# Nanobody mutations against a SnoaL-like domain-containing protein

The target is a SnoaL-like domain-containing protein from Gemmatimonadota.

Target sequence: MAPPDPHRAVIDRYLAAYNGFNVPGMLEVLHPEVEFRNLAGGEVTAEAHGRAEFRALAERAVTLFRSRRQAVRGYRAEGERAWITVEYEGVLAADLGPELRAGDTLRLTGRSTFVFRDGLIAELVDES

Starting nanobody, numbered sequentially along the chain: EVQLVESGGGLVQAGGSLRLSCVASGIGAQLTAMAWYRQPPGNERDWVALIIDSLIFYADSVKGRFTVSRDNAKNTLYLQMNSLEPEDTATYYCWDYLNGIWGQGTLVTVSS

Folding the sequences together gives this model.
Amino acid sequence: MAPPDPHRAVIDRYLAAYNGFNVPGMLEVLHPEVEFRNLAGGEVTAEAHGRAEFRALAERAVTLFRSRRQAVRGYRAEGERAWITVEYEGVLAADLGPELRAGDTLRLTGRSTFVFRDGLIAELVDES
Amino acid sequence: EVQLVESGGGLVQAGGSLRLSCVASGIGAQLTAMAWYRQPPGNERDWVALIIDSLIFYADSVKGRFTVSRDNAKNTLYLQMNSLEPEDTATYYCWDYLNGIWGQGTLVTVSS
């Protein structure tokens, strides 16, 4: 029996915290010097340098979803790196304007790259 | 107070491309919860793209043809529109969820 994959366990804790709107839980698995970037359509749409900037970004995020979930659909790891493919679903909490109603589900497919240092996520790149 | 100003609209031939800009200004202006909407002549406003934090969602009618990007240094949200069709003719608006503010709109006319 192969030993547990500690990187996958850290990623699972991060995603569970994300899905539960638990910003402190997300921060617990981030390195103090974490480097975060989000890419959408090849453009950098968000970034944070260090845990404090990540916290500010996560706390400022408009929680327009009654529920949100990133579900892992693929996983690969090599050395200090791991890659996942995810399906994202968000159910709107409120009407956001014409033709966007509470209860509507928004979906994305994405990828995330993790670099680990000292057992914590030191780099995180989300792509969609 | 936050203000949004769209620009880049105009007349374009079917099959063409156009890039719209939405410049956000004022105390508290941020690009973390934005949307592009459009109002075709004689019709209601309808959403085109949603920007929620770092995530971007597209209406089915524009998926694959329109792309949103941001330049945080310039507080500017962009809408790159490719493969335009006459049905894309509308006044395009940007919308800020956090502040409840619409821009004034920019007219896009796609001729056949």

All structures here are computed, so every effect on binding is a prediction rather than a measurement.

## Serine 54 to aspartate, phenylalanine 57 to tyrosine, leucine 98 to glycine

These nanobody mutations are predicted to be very harmful, and the starting design remains the incumbent. In its CDR2, Ser54 makes backbone hydrogen bonds to target Asn38 and Thr45, while Phe57 lies against target Phe65, Tyr88, Leu106, Arg107 and Leu108. Leu98, in CDR3, has no lasting contact. A hydroxyl may suit the largely nonpolar site around position 57 poorly, but the variant has no reliable pose to show this.

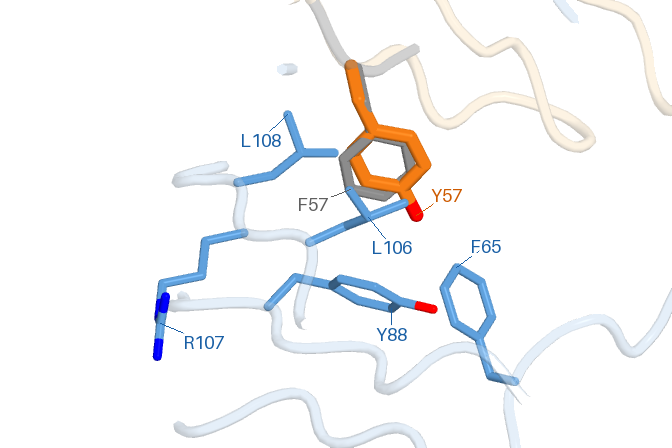
Phenylalanine 57 to tyrosine, overlaid on the earlier pose, with the old side chain gray, the new one orange and target Phe65, Tyr88 and Leu106 to Leu108 blue. The close-ups each come from a single predicted structure, whose polar contacts are dashed; the text counts only contacts that most of the models share.

## Leucine 50 to threonine, tyrosine 97 to leucine

The variant is predicted to bind far worse and cannot be placed with confidence. In the incumbent, Leu50 of CDR2 touches target Leu96 and Leu100, and Tyr97 of CDR3 touches target Leu64 and Leu96. Both replacements are smaller and may cover these leucines less fully.

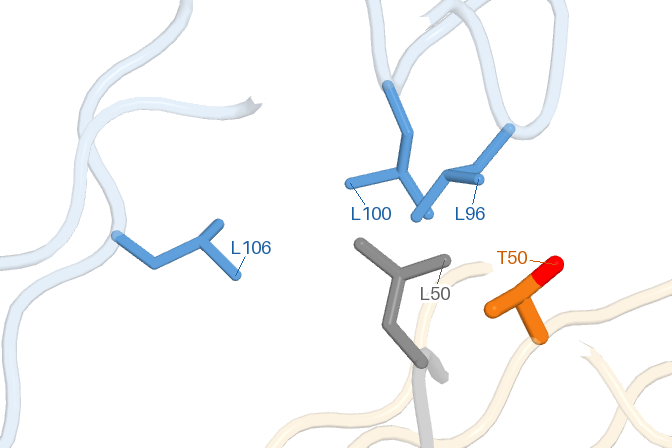
Leucine 50 to threonine, with target Leu96, Leu100 and Leu106.

## Leucine 55 to serine, phenylalanine 57 to tyrosine

This pair is predicted to be severely harmful, leaving the binding mode uncertain. The incumbent's Leu55 rests on target Tyr88 and Leu108, which Phe57 also contacts. Bringing two hydroxyls to one hydrophobic patch could cost desolvation energy with little return.

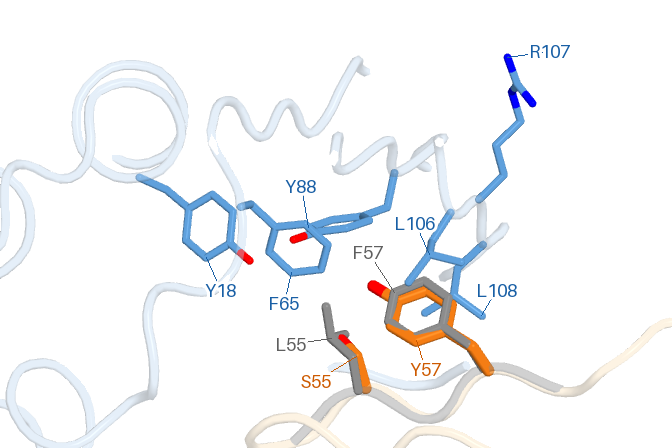
Leucine 55 to serine and phenylalanine 57 to tyrosine, overlaid on the earlier pose near target Phe65, Tyr88 and Leu108.

## Alanine 33 to valine, serine 54 to arginine, isoleucine 56 to phenylalanine

The variant is predicted to bind better and becomes the incumbent. Val33, in CDR1, reaches target Leu64, whereas alanine had no steady partner. Arg54 retains the backbone hydrogen bonds to target Asn38 and Thr45 and adds packing against Thr45. Phe56 extends isoleucine's contact with target Ala40 to Thr45 as well. Larger side chains plausibly bury more surface, though no single mutation can take the credit.

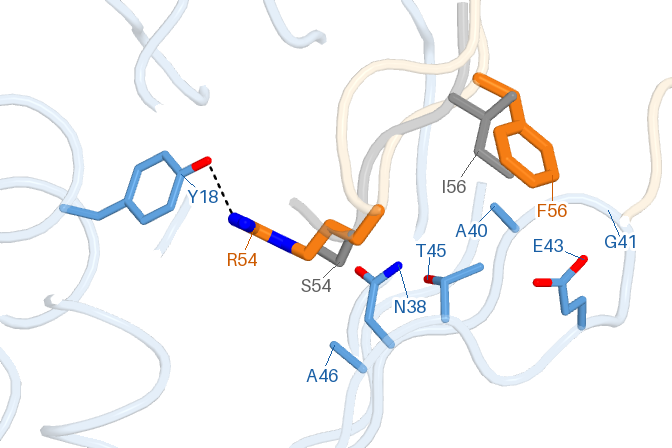
Serine 54 to arginine and isoleucine 56 to phenylalanine, beside target Asn38, Ala40 and Thr45.

## Aspartate 53 to glutamate, leucine 55 to phenylalanine, phenylalanine 56 to asparagine

Much worse binding is predicted, with no dependable pose. The incumbent's Asp53 only grazes target Ala61 and Val62, so its neighbors seem likelier causes. A rigid ring at 55 may not fit against target Tyr88 and Leu108, and asparagine offers target Ala40 and Thr45 less nonpolar surface than Phe56 does.

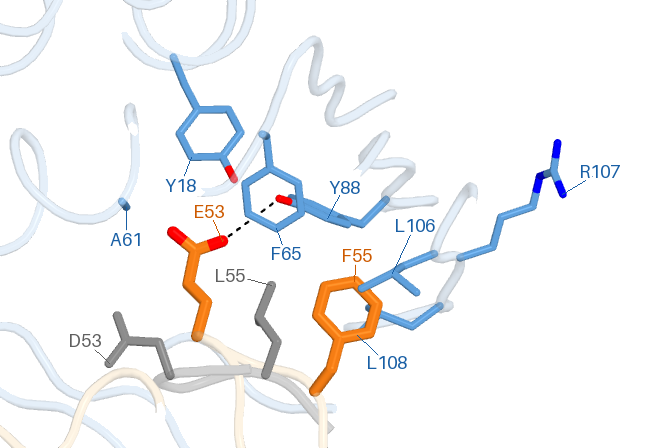
Aspartate 53 to glutamate and leucine 55 to phenylalanine, with target Ala61, Tyr88 and Leu108.

## Arginine 54 to serine, phenylalanine 57 to valine

These mutations are predicted to be very harmful, and no convincing complex emerges. Ser54 already formed backbone bonds to target Asn38 and Thr45 in the starting design, so suspicion falls mainly on Val57. It is probably too short to span the site from target Phe65 to Leu108.

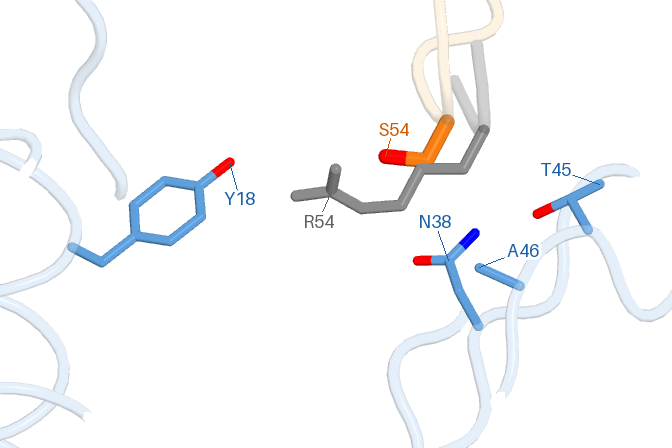
Arginine 54 to serine, overlaid on the earlier pose beside target Asn38, Thr45 and Ala46.

## Phenylalanine 56 to methionine, phenylalanine 57 to tyrosine

This variant is predicted to bind worse than the incumbent. Met56 preserves the contacts with target Ala40 and Thr45, but Tyr57 loses target Tyr88 while holding its other partners. Elsewhere, Arg54 gains a hydrogen bond to target Asn38, while binder Leu50 and Trp95 part from target Leu106 and Gly97, respectively. Tyrosine can evidently be accommodated, though perhaps with looser packing.

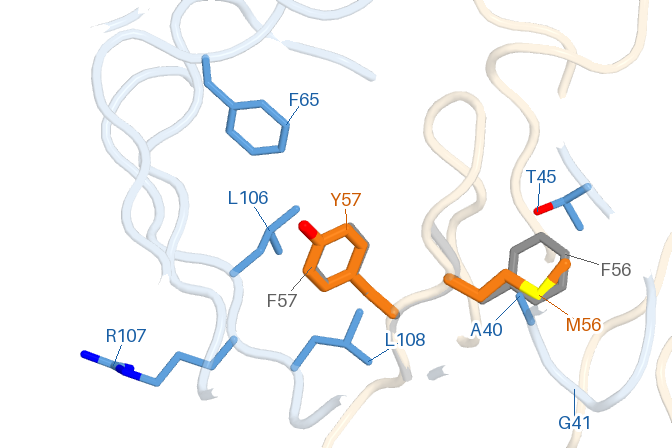
Phenylalanine 56 to methionine and phenylalanine 57 to tyrosine, with target Ala40, Thr45, Phe65 and Leu108.

## Threonine 32 to tyrosine, isoleucine 52 to phenylalanine, phenylalanine 56 to tyrosine

The combination is predicted to be harmful, and the nanobody docks differently. Position 32, in CDR1, trades target Val62 for Leu64. Ile52, in CDR2, touches target Leu64, Phe65 and Leu96; phenylalanine gives up Leu64 and reaches Leu92 and Leu106. Tyr56 loses steady contact with the target altogether. The added bulk may reposition CDR2 at the expense of its hold on target Ala40 and Thr45.

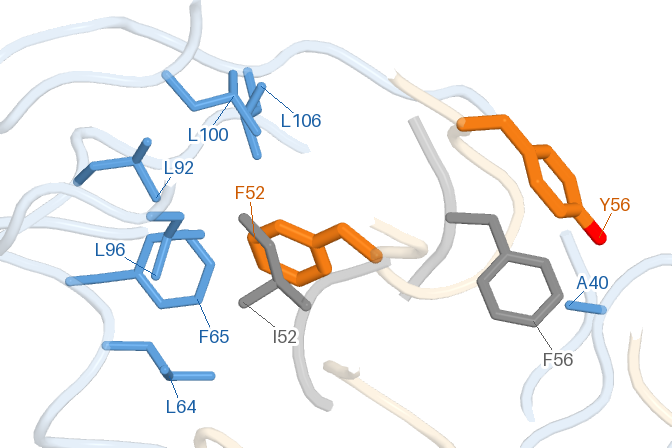
Isoleucine 52 to phenylalanine and phenylalanine 56 to tyrosine, with target Ala40, Phe65, Leu92 and Leu96.

## Isoleucine 52 to tyrosine, phenylalanine 57 to methionine

The prediction is for far worse binding, without a trustworthy pose. Both original residues contact target Phe65. Tyrosine may crowd that neighborhood, while flexible methionine lacks the flat face that Phe57 presents to it.

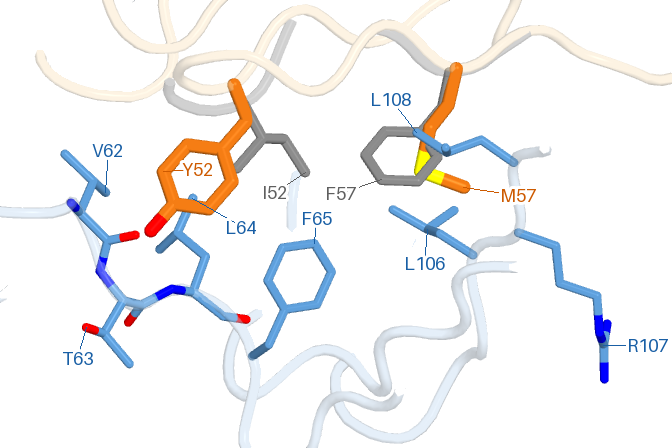
Isoleucine 52 to tyrosine and phenylalanine 57 to methionine, overlaid on the earlier pose near target Leu64, Phe65 and Leu106.

## Leucine 50 to isoleucine, arginine 54 to serine, tyrosine 97 to serine

Together these are predicted to be harmful. Ile50 keeps leucine's contacts with target Leu100 and Leu106. Ser54 holds target Asn38 but loses both the hydrogen bond and the packing with Thr45, and Ser97 keeps target Leu96 but not Leu64. New contacts appear, including a hydrogen bond from binder Trp95 to the target Leu96 backbone. The weaker grip on Thr45 is one possible cause of the decline.

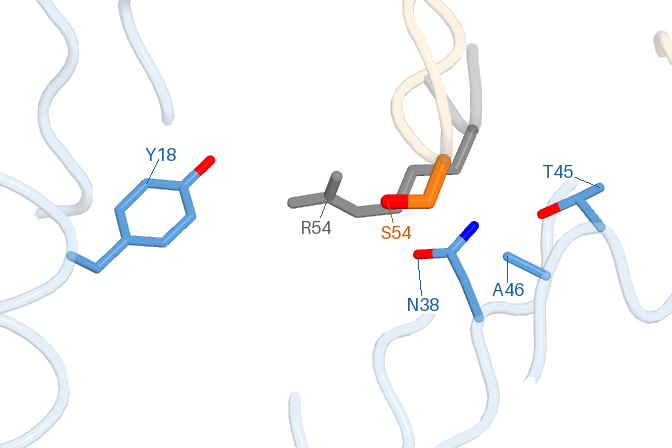
Arginine 54 to serine, with target Asn38, Thr45 and Ala46.

## Leucine 50 to isoleucine, isoleucine 52 to threonine, aspartate 53 to glutamine

The variant is predicted to bind much worse, and its placement is unresolved. Ile50 kept its contacts in the previous variant, and the incumbent's Asp53 hardly meets the target. That points tentatively to Thr52, which would bring a hydroxyl toward nonpolar target Leu64, Phe65 and Leu96.

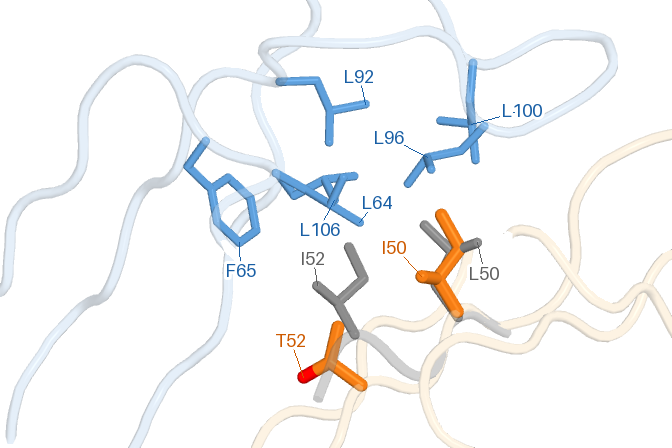
Leucine 50 to isoleucine and isoleucine 52 to threonine, overlaid on the earlier pose near target Phe65, Leu96 and Leu100.

## Leucine 50 to aspartate, isoleucine 52 to tyrosine, phenylalanine 57 to valine

This set is predicted to be highly harmful and yields no credible pose. Aspartate would put a charge where Leu50 meets target Leu100 and Leu106, neither of which can compensate it. Tyr52 and Val57 also alter the fit around target Phe65, so any of the three could be responsible.

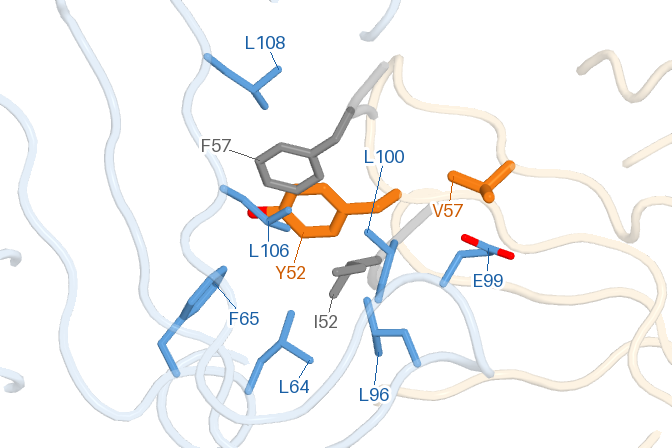
Isoleucine 52 to tyrosine and phenylalanine 57 to valine, with target Phe65, Leu96, Leu106 and Leu108.

## Isoleucine 52 to leucine, tyrosine 97 to serine

The pair is predicted to be helpful, and this variant becomes the incumbent. Both positions let go of target Leu64. Leu52 stays against target Phe65 and Leu96, while Ser97 keeps touching Leu96 and adds a hydrogen bond to its backbone. Binder Trp95 also bonds to that backbone as Tyr37 ceases to, binder Val33 moves from Leu64 to Leu96, and binder Asp53 gains a salt bridge with target Arg60.

A closer fit around the target's Leu96 loop may explain the gain. Ser97 also appeared in a variant predicted to bind worse, so any benefit from it seems to depend on context.

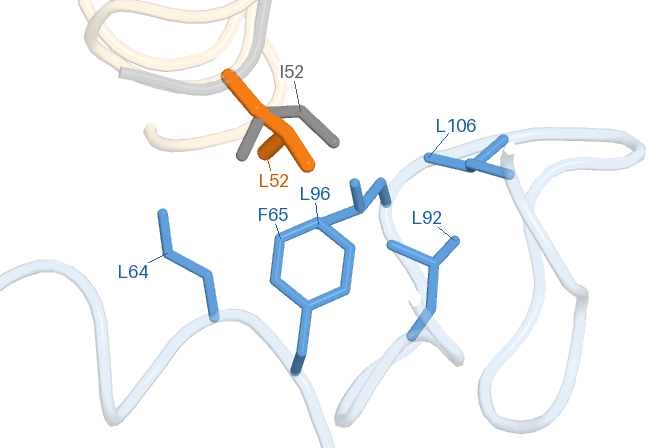
Isoleucine 52 to leucine, with target Leu64, Phe65 and Leu96.

## Phenylalanine 56 to alanine, phenylalanine 57 to histidine

Binding is predicted to be far worse, and the pose shifts. Ala56 only brushes target Ala40 and Thr45. His57 abandons all of phenylalanine's partners for target Leu100, and framework Tyr37 loses its hydrogen bond and packing with target Pro98, despite new contacts elsewhere. The two phenyl rings probably help hold CDR2 in place, a job that a methyl group and a polar imidazole do poorly.

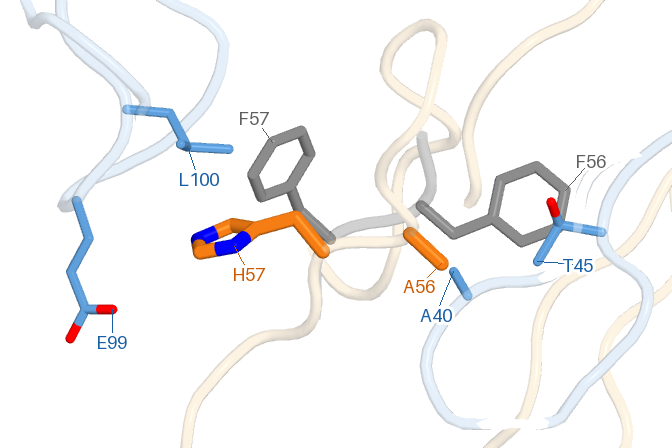
Phenylalanine 56 to alanine and phenylalanine 57 to histidine, with the old binder overlaid on the new pose near target Ala40, Thr45 and Leu100.

## Leucine 52 to glycine, arginine 54 to lysine

These mutations are predicted to be very harmful, with no well-defined complex. Glycine removes the side chain that meets target Phe65 and Leu96 and may loosen CDR2. Lysine keeps the charge of Arg54, which lies along target Asn38, Thr45 and Ala46, so it seems the milder change.

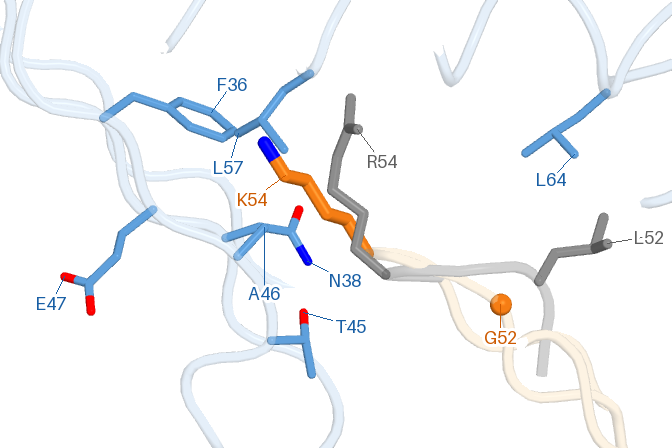
Leucine 52 to glycine and arginine 54 to lysine, overlaid on the earlier pose near target Asn38, Thr45 and Leu64.

## Leucine 52 to valine, phenylalanine 57 to leucine

Far worse binding is predicted, and the orientation is uncertain. Both positions stay hydrophobic but shrink where they flank target Phe65, suggesting that size and shape matter as well as nonpolar character.

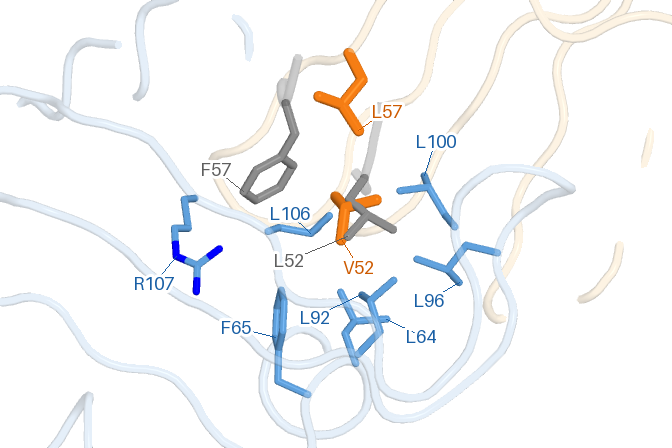
Leucine 52 to valine and phenylalanine 57 to leucine, with target Phe65, Leu96 and Leu106.

## The final design

The best design carries Val33, Leu52, Arg54, Phe56 and Ser97. It is predicted to bind better than the starting nanobody, with moderate confidence in the modeled interface.

Final sequence: EVQLVESGGGLVQAGGSLRLSCVASGIGAQLTVMAWYRQPPGNERDWVALILDRLFFYADSVKGRFTVSRDNAKNTLYLQMNSLEPEDTATYYCWDSLNGIWGQGTLVTVSS

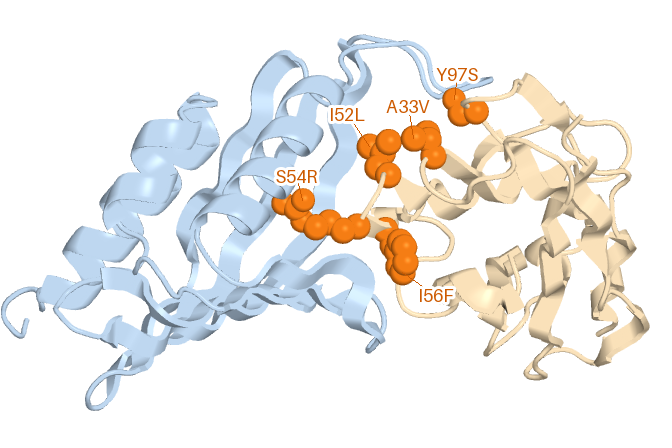
The final complex, with the target pale blue, the binder pale orange and side chains that differ from the start as orange spheres.

## What this target asks of a binder

The predictions favor a closely fitted hydrophobic CDR2: Phe57 across target Phe65, Tyr88 and Leu106 to Leu108, with leucines at 50, 52 and 55 covering the adjoining nonpolar surface. Beside this core, they favor Arg54, hydrogen bonded through its backbone to target Asn38 and Thr45, and Phe56 over target Ala40 and Thr45.

The target's loop from Leu96 to Leu100 offers a second hold. Binder Val33, Trp47 and Trp102 pack against it, while Tyr37, Trp95 and the small, polar Ser97 hydrogen bond to its backbone. Binder Asp53 supplies a counter-charge for target Arg60.

The predictions discourage replacing Phe57, putting polar groups at 50 or 55, shrinking 56, and using an aromatic or undersized residue at 52. Because every variant combines mutations, these preferences are inferred from patterns rather than isolated effects.